Engineer: Which surface does this 87-residue minibinder cover on its target, a bacterial hydrolase?

The target sequence is: MIVYVDVDDTLVRSFGSKQIAMSHTQEYVRKLKEAGASLYCWSSGGAEYARRVATEAGLADCFIAYLPKPQVLVDDVLVENWELQQLHPNECRSQAGDELLAAISGTCR

The starting binder is: GAEAMRELKDRIADTIIETQRQASPSWLTTLFEMIIEQVGPTYESPGEIRRALRAIRAAFAGAPHPDDVEAFIDALLRVIDEFEAEQ

The two are predicted to dock like this:
């Protein structure tokens, strides 16, 4: 299963000039990796920024690649018609987060 | 001004970051998220931050670790007191 993970307000949150770890979401990313998910990290701040934050969080071994978030997609299928699940970071500690982990584990050995 | 408030927020953030290094149980993560959400965006004075921290302490009075929540919030209130004494 392919999973894209956001940086700001997902892995970290800004406060003053500092970044505070969102530890529950970071731990959930590790669980997704262990379950066999193919993880990519993306940010509107760019791929270099995403890599730096993930590396500082000790998550560099979880992600296959780092990407900027797109502003334009050239694709014949509208995003609304993609079979895409969006999980809010707060849902990572909920039943929805547990069900996703179980679905990934059932698909990947 | 704006620079002084950024410095206060940085001291609060430093306290949260240091606590995270020791262990991050689920109740502590929830507390940090409430503090960040309620304190971070727009508060323009130490008094506003202090008021928000007291409201958060009251909201956690029934939580599984009320003494730990109170101790942590009191540490942040002390950071504000020390900051104001320097001004």
């Amino acid at each position: 299963m392919i999973v894209y993970v956001d940086v700001d307000d997902t892995l970290v949150r800004s406060f003053g000039s500092k970044q505070i770890a969102m530890s529950h979401t970071q731990e959930y990313v590790r669980k997704l990796k262990e379950a066999g998910a193919s993880l990519y990290c993306w940010s509107s701040g760019g791929a270099e920024y995403a890599r730096r934050v993930a590396t500082e969080a000790g998550l560099a071994d979880c992600f296959i690649a780092y990407l900027p978030k797109p502003q334009v997609l050239v694709d014949d299928v509208l995003v609304e018609n993609w079979e895409l699940q969006q999980l809010h970071p707060n849902e990572c500690r909920s039943q929805a987060g547990d069900e996703l982990l179980a679905a990934i584990s059932g698909t990947c050995r | 001004g704006a620079e002084a408030m950024r410095e206060l927020k940085d001291r609060i953030a430093d306290t949260i970051i240091e606590t995270q290094r020791q262990a991050s149980p689920s109740w502590l993560t929830t507390l940090f998220e409430m503090i960040i959400e309620q304190v971070g965006p727009t508060y323009e004075s130490p008094g506003e931050i202090r008021r928000a921290l007291r409201a958060i302490r009251a909201a956690f009075a029934g939580a599984p670790h009320p003494d730990d929540v109170e101790a942590f919030i009191d540490a942040l209130l002390r950071v504000i007191d020390e900051f104001e004494a320097e001004q």

Analyst: It covers two target strands, R13 to F15 and K18 to A21, and the G16–S17 loop between them, with M22, S23, H24, N90 and R93 alongside. Binder helix 1 lies along the strands and loop, while helix 2 reaches target R13, F15 and R93. All structures and binding effects here are computed, not measured, and reflect a model's assessment of the interface.

Engineer: Call the best design so far the template. What do the binder mutations R6I/I36K/E37W do to the starting one?

Analyst: They are predicted to be harmless, and the template stays. Binder position 6, in helix 1, loosens against target G16. In helix 2, position 36 stops packing against target R13 and I20, and position 37 loses its salt bridge to R13. The contacts don't explain why these losses are tolerated.

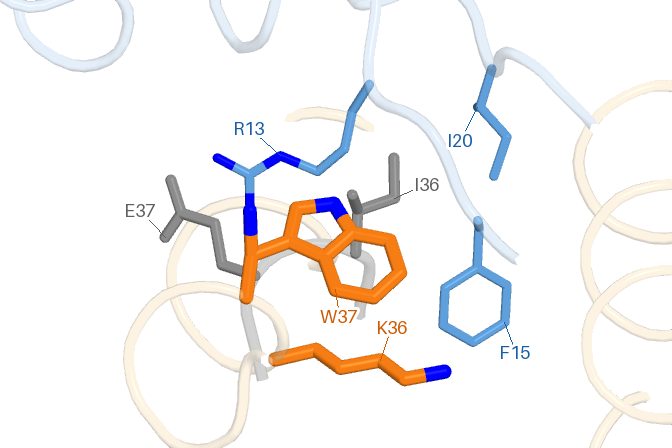
I36K/E37W near target R13, F15 and I20, with the old binder laid onto the new pose, old side chains gray, new ones orange and target residues blue. These views use one predicted model apiece and draw its polar contacts as dashes; the text goes by what most predictions agree on, which may be fewer bonds.

Engineer: What about I17S/Q20H/E37D?

Analyst: This design is predicted to bind far worse. In the template, binder I17 rests on target I20, binder Q20 hydrogen-bonds to the backbone of target A21, and binder E37 pairs with target R13. Serine may leave too little nonpolar surface at 17, but the design cannot be placed reliably, so its contacts are unknown.

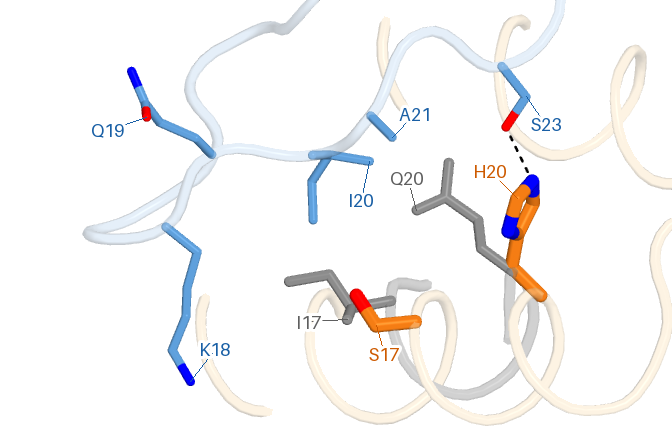
Q20H/I17S with target K18, Q19, I20, A21 and S23.

Engineer: How does K9R/A13G/I17V fare?

Analyst: Predicted affinity is much lower, with no dependable pose. The original helix 1 residues together cover target F15, K18 and I20. Glycine and valine both remove packing surface, and glycine tends to destabilize helices, so either effect could contribute.

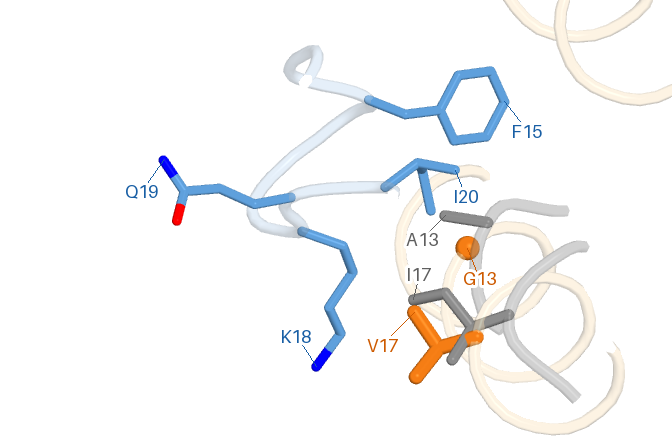
A13G/I17V beside target F15, K18, Q19 and I20.

Engineer: And T29E/I36D/E37L, in helix 2?

Analyst: It ranks better and becomes the template. Binder T29 only grazes the target, whereas the longer E29 lies against target M22 and H24 and hydrogen-bonds to the S23 side chain and the backbone of S23 and H24. A carboxylate generally suits such a spot, where a helix begins. Binder D36 trades packing for a salt bridge to target R13, which L37 gives up, and binder F32 settles onto target R13, F15 and I20. No mutation can be credited alone.

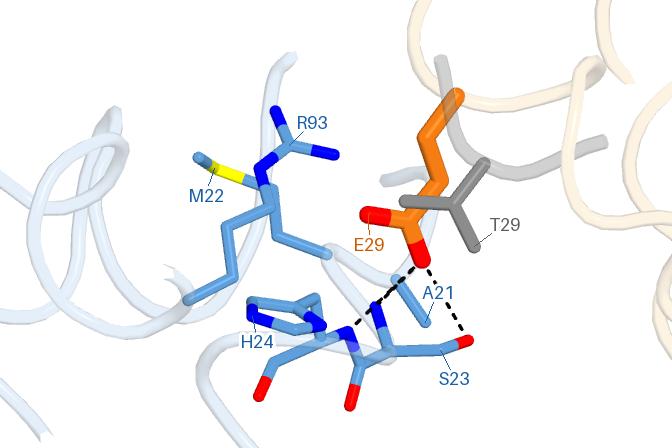
T29E with target A21, M22, S23, H24 and R93.

Engineer: What happens with A13M/D14M/Q20E?

Analyst: These mutations are predicted to be very harmful, and the binder's placement becomes uncertain. Binder A13 sits among target F15, K18 and I20, where methionine may not fit. D14M removes the charge that pairs with target K18, and Q20E removes the amide that can donate a hydrogen bond to the target A21 backbone.

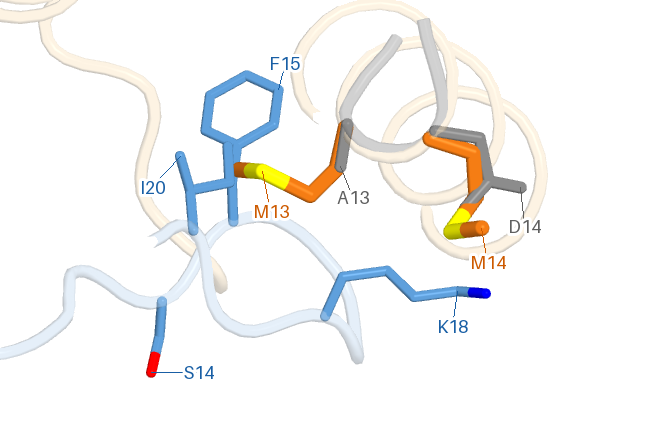
A13M/D14M laid onto the earlier design's pose, near target S14, F15, K18 and I20.

Engineer: Where does D10L/D14F/I17L land?

Analyst: It ranks far worse and has no trustworthy pose. In the template, binder D10 hydrogen-bonds to both the backbone and side chain of target S17, while binder D14 pairs with target K18. Nonpolar side chains can do neither, a plausible cause, though leucine at 17 may also fit target I20 differently.

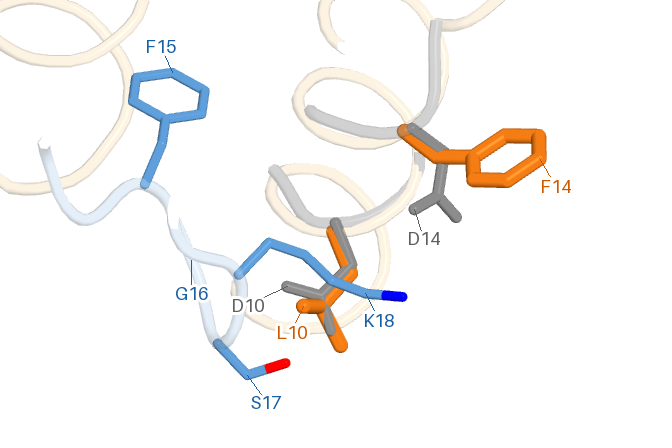
D10L/D14F laid onto the earlier design's pose, near target F15, G16, S17 and K18.

Engineer: What is the effect of F32L/E33D/I35V?

Analyst: Predicted affinity is about the same, so the template is kept. Binder D33 preserves the salt bridges to target R13 and R93. The smaller binder L32 and V35 largely withdraw from the strands and E29 loses some contact, while binder Y43 arrives on target F15, perhaps compensating.

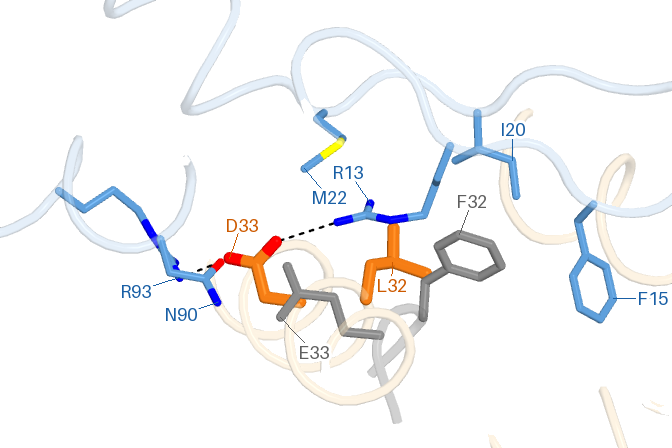
E33D/F32L with target R13, F15, I20, M22, N90 and R93.

Engineer: How about R6M/T15R/D36I?

Analyst: This design is predicted to bind better, and all three mutations carry forward. Binder M6 lies against target S17 as well as G16, which the arginine already reaches. Binder I36 exchanges the salt bridge for packing against target R13 and F15, as binder F32 leaves F15. Nonpolar cover may suit that ring and the arginine's aliphatic stem. Binder position 15 has no stable contact before or after.

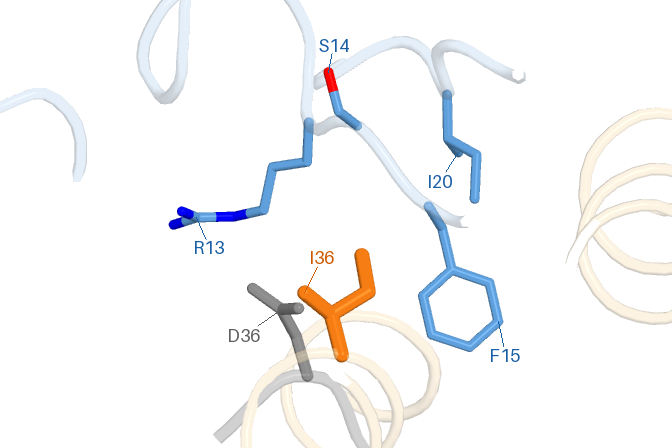
D36I beside target R13, S14, F15 and I20.

Engineer: What does S24D/E33S/F72L do?

Analyst: It is expected to hurt. At binder position 33, packing and a salt bridge with target R13 give way to a hydrogen bond. Binder D24, in a loop, only brushes target S23, and position 72, in helix 4, stays off the interface. Binder E29 also leaves target M22, and binder I36 replaces F32 on target I20, so the cause is hard to locate.

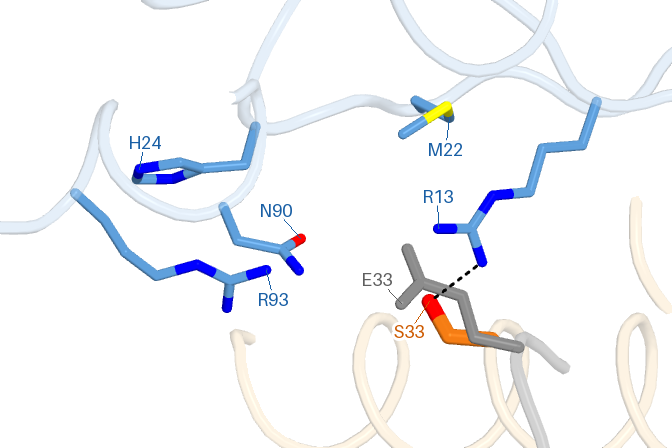
E33S with target R13, M22, H24, N90 and R93.

Engineer: And M6S/I16F/I17Q?

Analyst: Predicted affinity is far lower. Binder S6 gives up most of methionine's contact with the target loop. Binder F16 and Q17 still meet target I20, and Q17 adds a hydrogen bond to the target Q19 backbone. The isoleucines may simply match I20 better, but the contacts don't account for so large a drop.

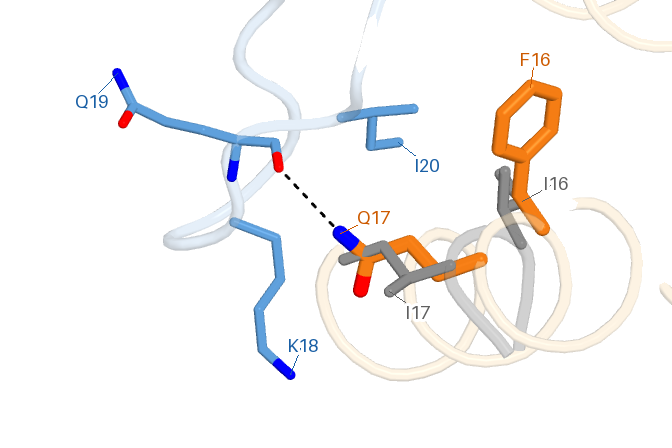
I17Q/I16F beside target K18, Q19 and I20.

Engineer: What comes of T30D/L37D/E70D?

Analyst: The set is predicted to be helpful and becomes the template. None of the replaced residues holds a steady contact. Now binder D30 hydrogen-bonds to target H24 and forms a salt bridge with R93, while binder D37 pairs with target R13. Binder D70, in helix 4, remains out of contact. Among other shifts, binder S26 gains a hydrogen bond to target R93, and binder E29 loses one to the target S23 backbone. Matching the arginines with acids probably contributes, though the mutations are not separated.

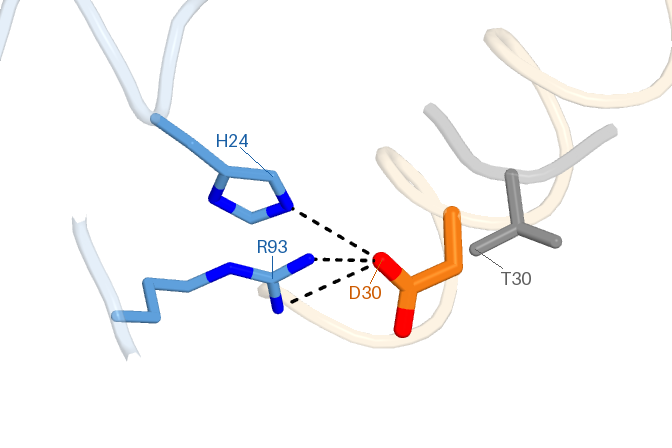
T30D with target H24 and R93.

Engineer: How does D10Y/Q20L/E33Q compare?

Analyst: It is predicted to bind much worse, and no reliable pose emerges. Binder E33 hardly touches the target in this template, so suspicion falls on replacing binder D10 and Q20, which hydrogen-bond to target S17 and A21 respectively.

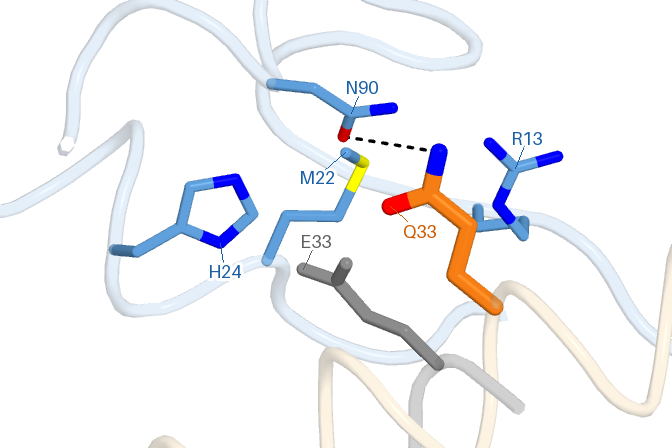
E33Q near target R13, M22, H24 and N90.

Engineer: What about K9I/D14M/Q20L?

Analyst: That design ranks worse. Binder I9 keeps lysine's packing against target F15 and G16. Binder M14 touches target K18 but cannot form the salt bridge, and binder L20 loses the hydrogen bond to target A21. Neighboring contacts rearrange, apparently without making up for those polar links.

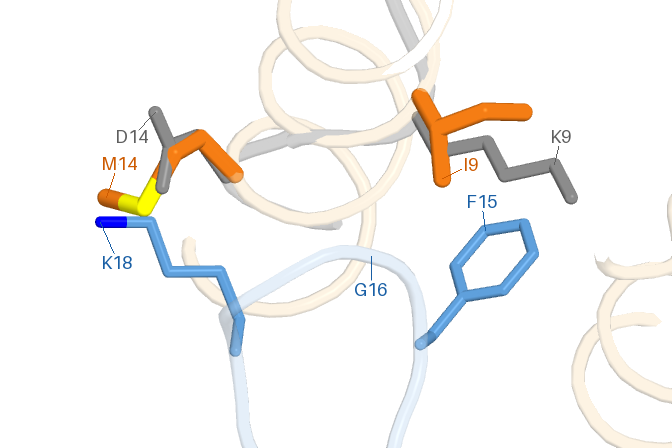
K9I/D14M beside target F15, G16 and K18.

Engineer: And I12V/E33Y/I36F?

Analyst: These mutations are predicted to be harmful. Binder V12 still meets target F15, binder F36 keeps isoleucine's partners, and binder Y33 gains target M22. Although binder E29 adds hydrogen bonds, binder S26 and D30 lose theirs to target R93 and H24, and binder V39 leaves target F15. The bulky rings may be nudging helix 2.

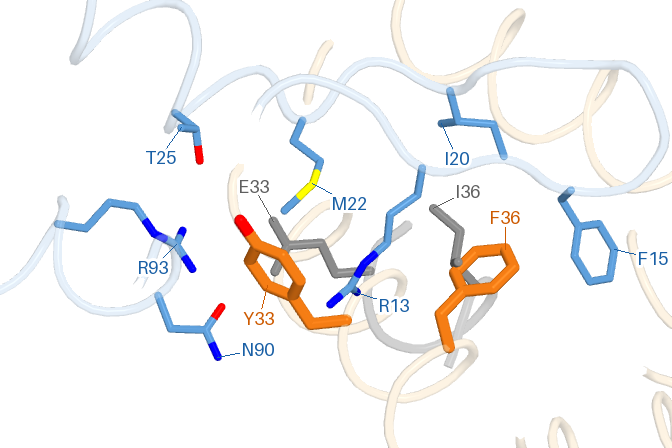
I36F/E33Y with target R13, F15, I20, M22, T25, N90 and R93.

Engineer: What happens with K9E/I36D/E82R?

Analyst: Predicted affinity is lower. Binder E9 keeps its packing and adds a hydrogen bond to the target G16 backbone, while binder position 82, in helix 4, stays out of contact. Binder D36 pairs with target R13 but abandons F15 and I20, and binder S26 and D30 again lose their hydrogen bonds. I36D appears in an earlier improvement, but there binder position 37 is leucine. Beside D37, another acid may be redundant or repulsive.

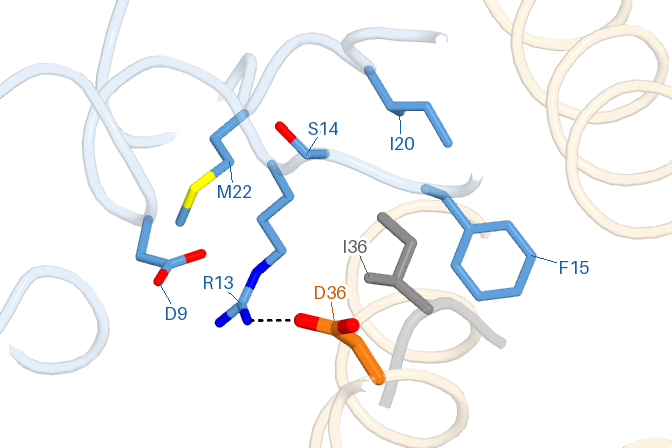
I36D near target D9, R13, S14, F15, I20 and M22.

Engineer: How does M6H/I12M/Q20E fare?

Analyst: It is expected to hurt greatly. Binder H6 loses the target's G16–S17 loop, and binder E20 no longer hydrogen-bonds to target A21, plausibly because a carboxylate cannot donate to a backbone carbonyl. Binder M12 keeps target F15, but binder A13, S26 and E29 each lose a contact.

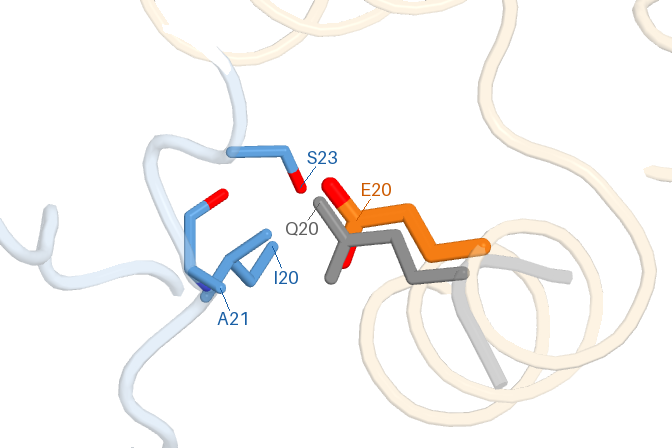
Q20E beside target I20, A21 and S23.

Engineer: Which design is best overall?

Analyst: The template carrying R6M/T15R/T29E/T30D/E37D/E70D, with position 36 back at isoleucine. It is predicted to bind far better than the start, with a confidently modelled interface.

Its sequence is: GAEAMMELKDRIADRIIETQRQASPSWLEDLFEMIIDQVGPTYESPGEIRRALRAIRAAFAGAPHPDDVDAFIDALLRVIDEFEAEQ

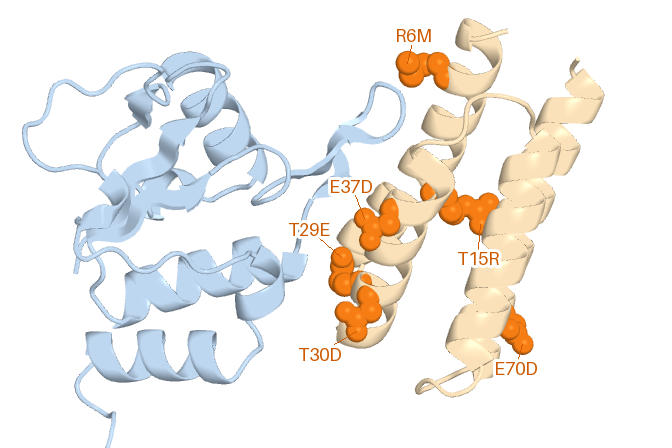
The whole final complex, with the target pale blue, the binder pale orange and side chains that differ from the start as orange spheres.

Engineer: So what does this target want from a binder?

Analyst: The mutations come in groups, so single-position preferences are inferences. The predictions favor nonpolar cover over target F15 and I20, from binder I12, I16, I17, I36, V39 and a small A13, with binder M6 against the target loop. Around that patch they favor binder D10 for target S17, binder D14 for target K18, and the binder Q20 amide for the target A21 backbone. On helix 2 they favor acids: binder E29 at target S23 and H24, binder D30 at target H24 and R93, and binder D37 at target R13, although some designs tolerate losing that last pairing.

They disfavor replacing binder D10, A13, D14, I17 or Q20, since every design that does so ranks worse. They also argue, less firmly, against paired aromatic rings at binder positions 33 and 36, and against adjacent acids at 36 and 37.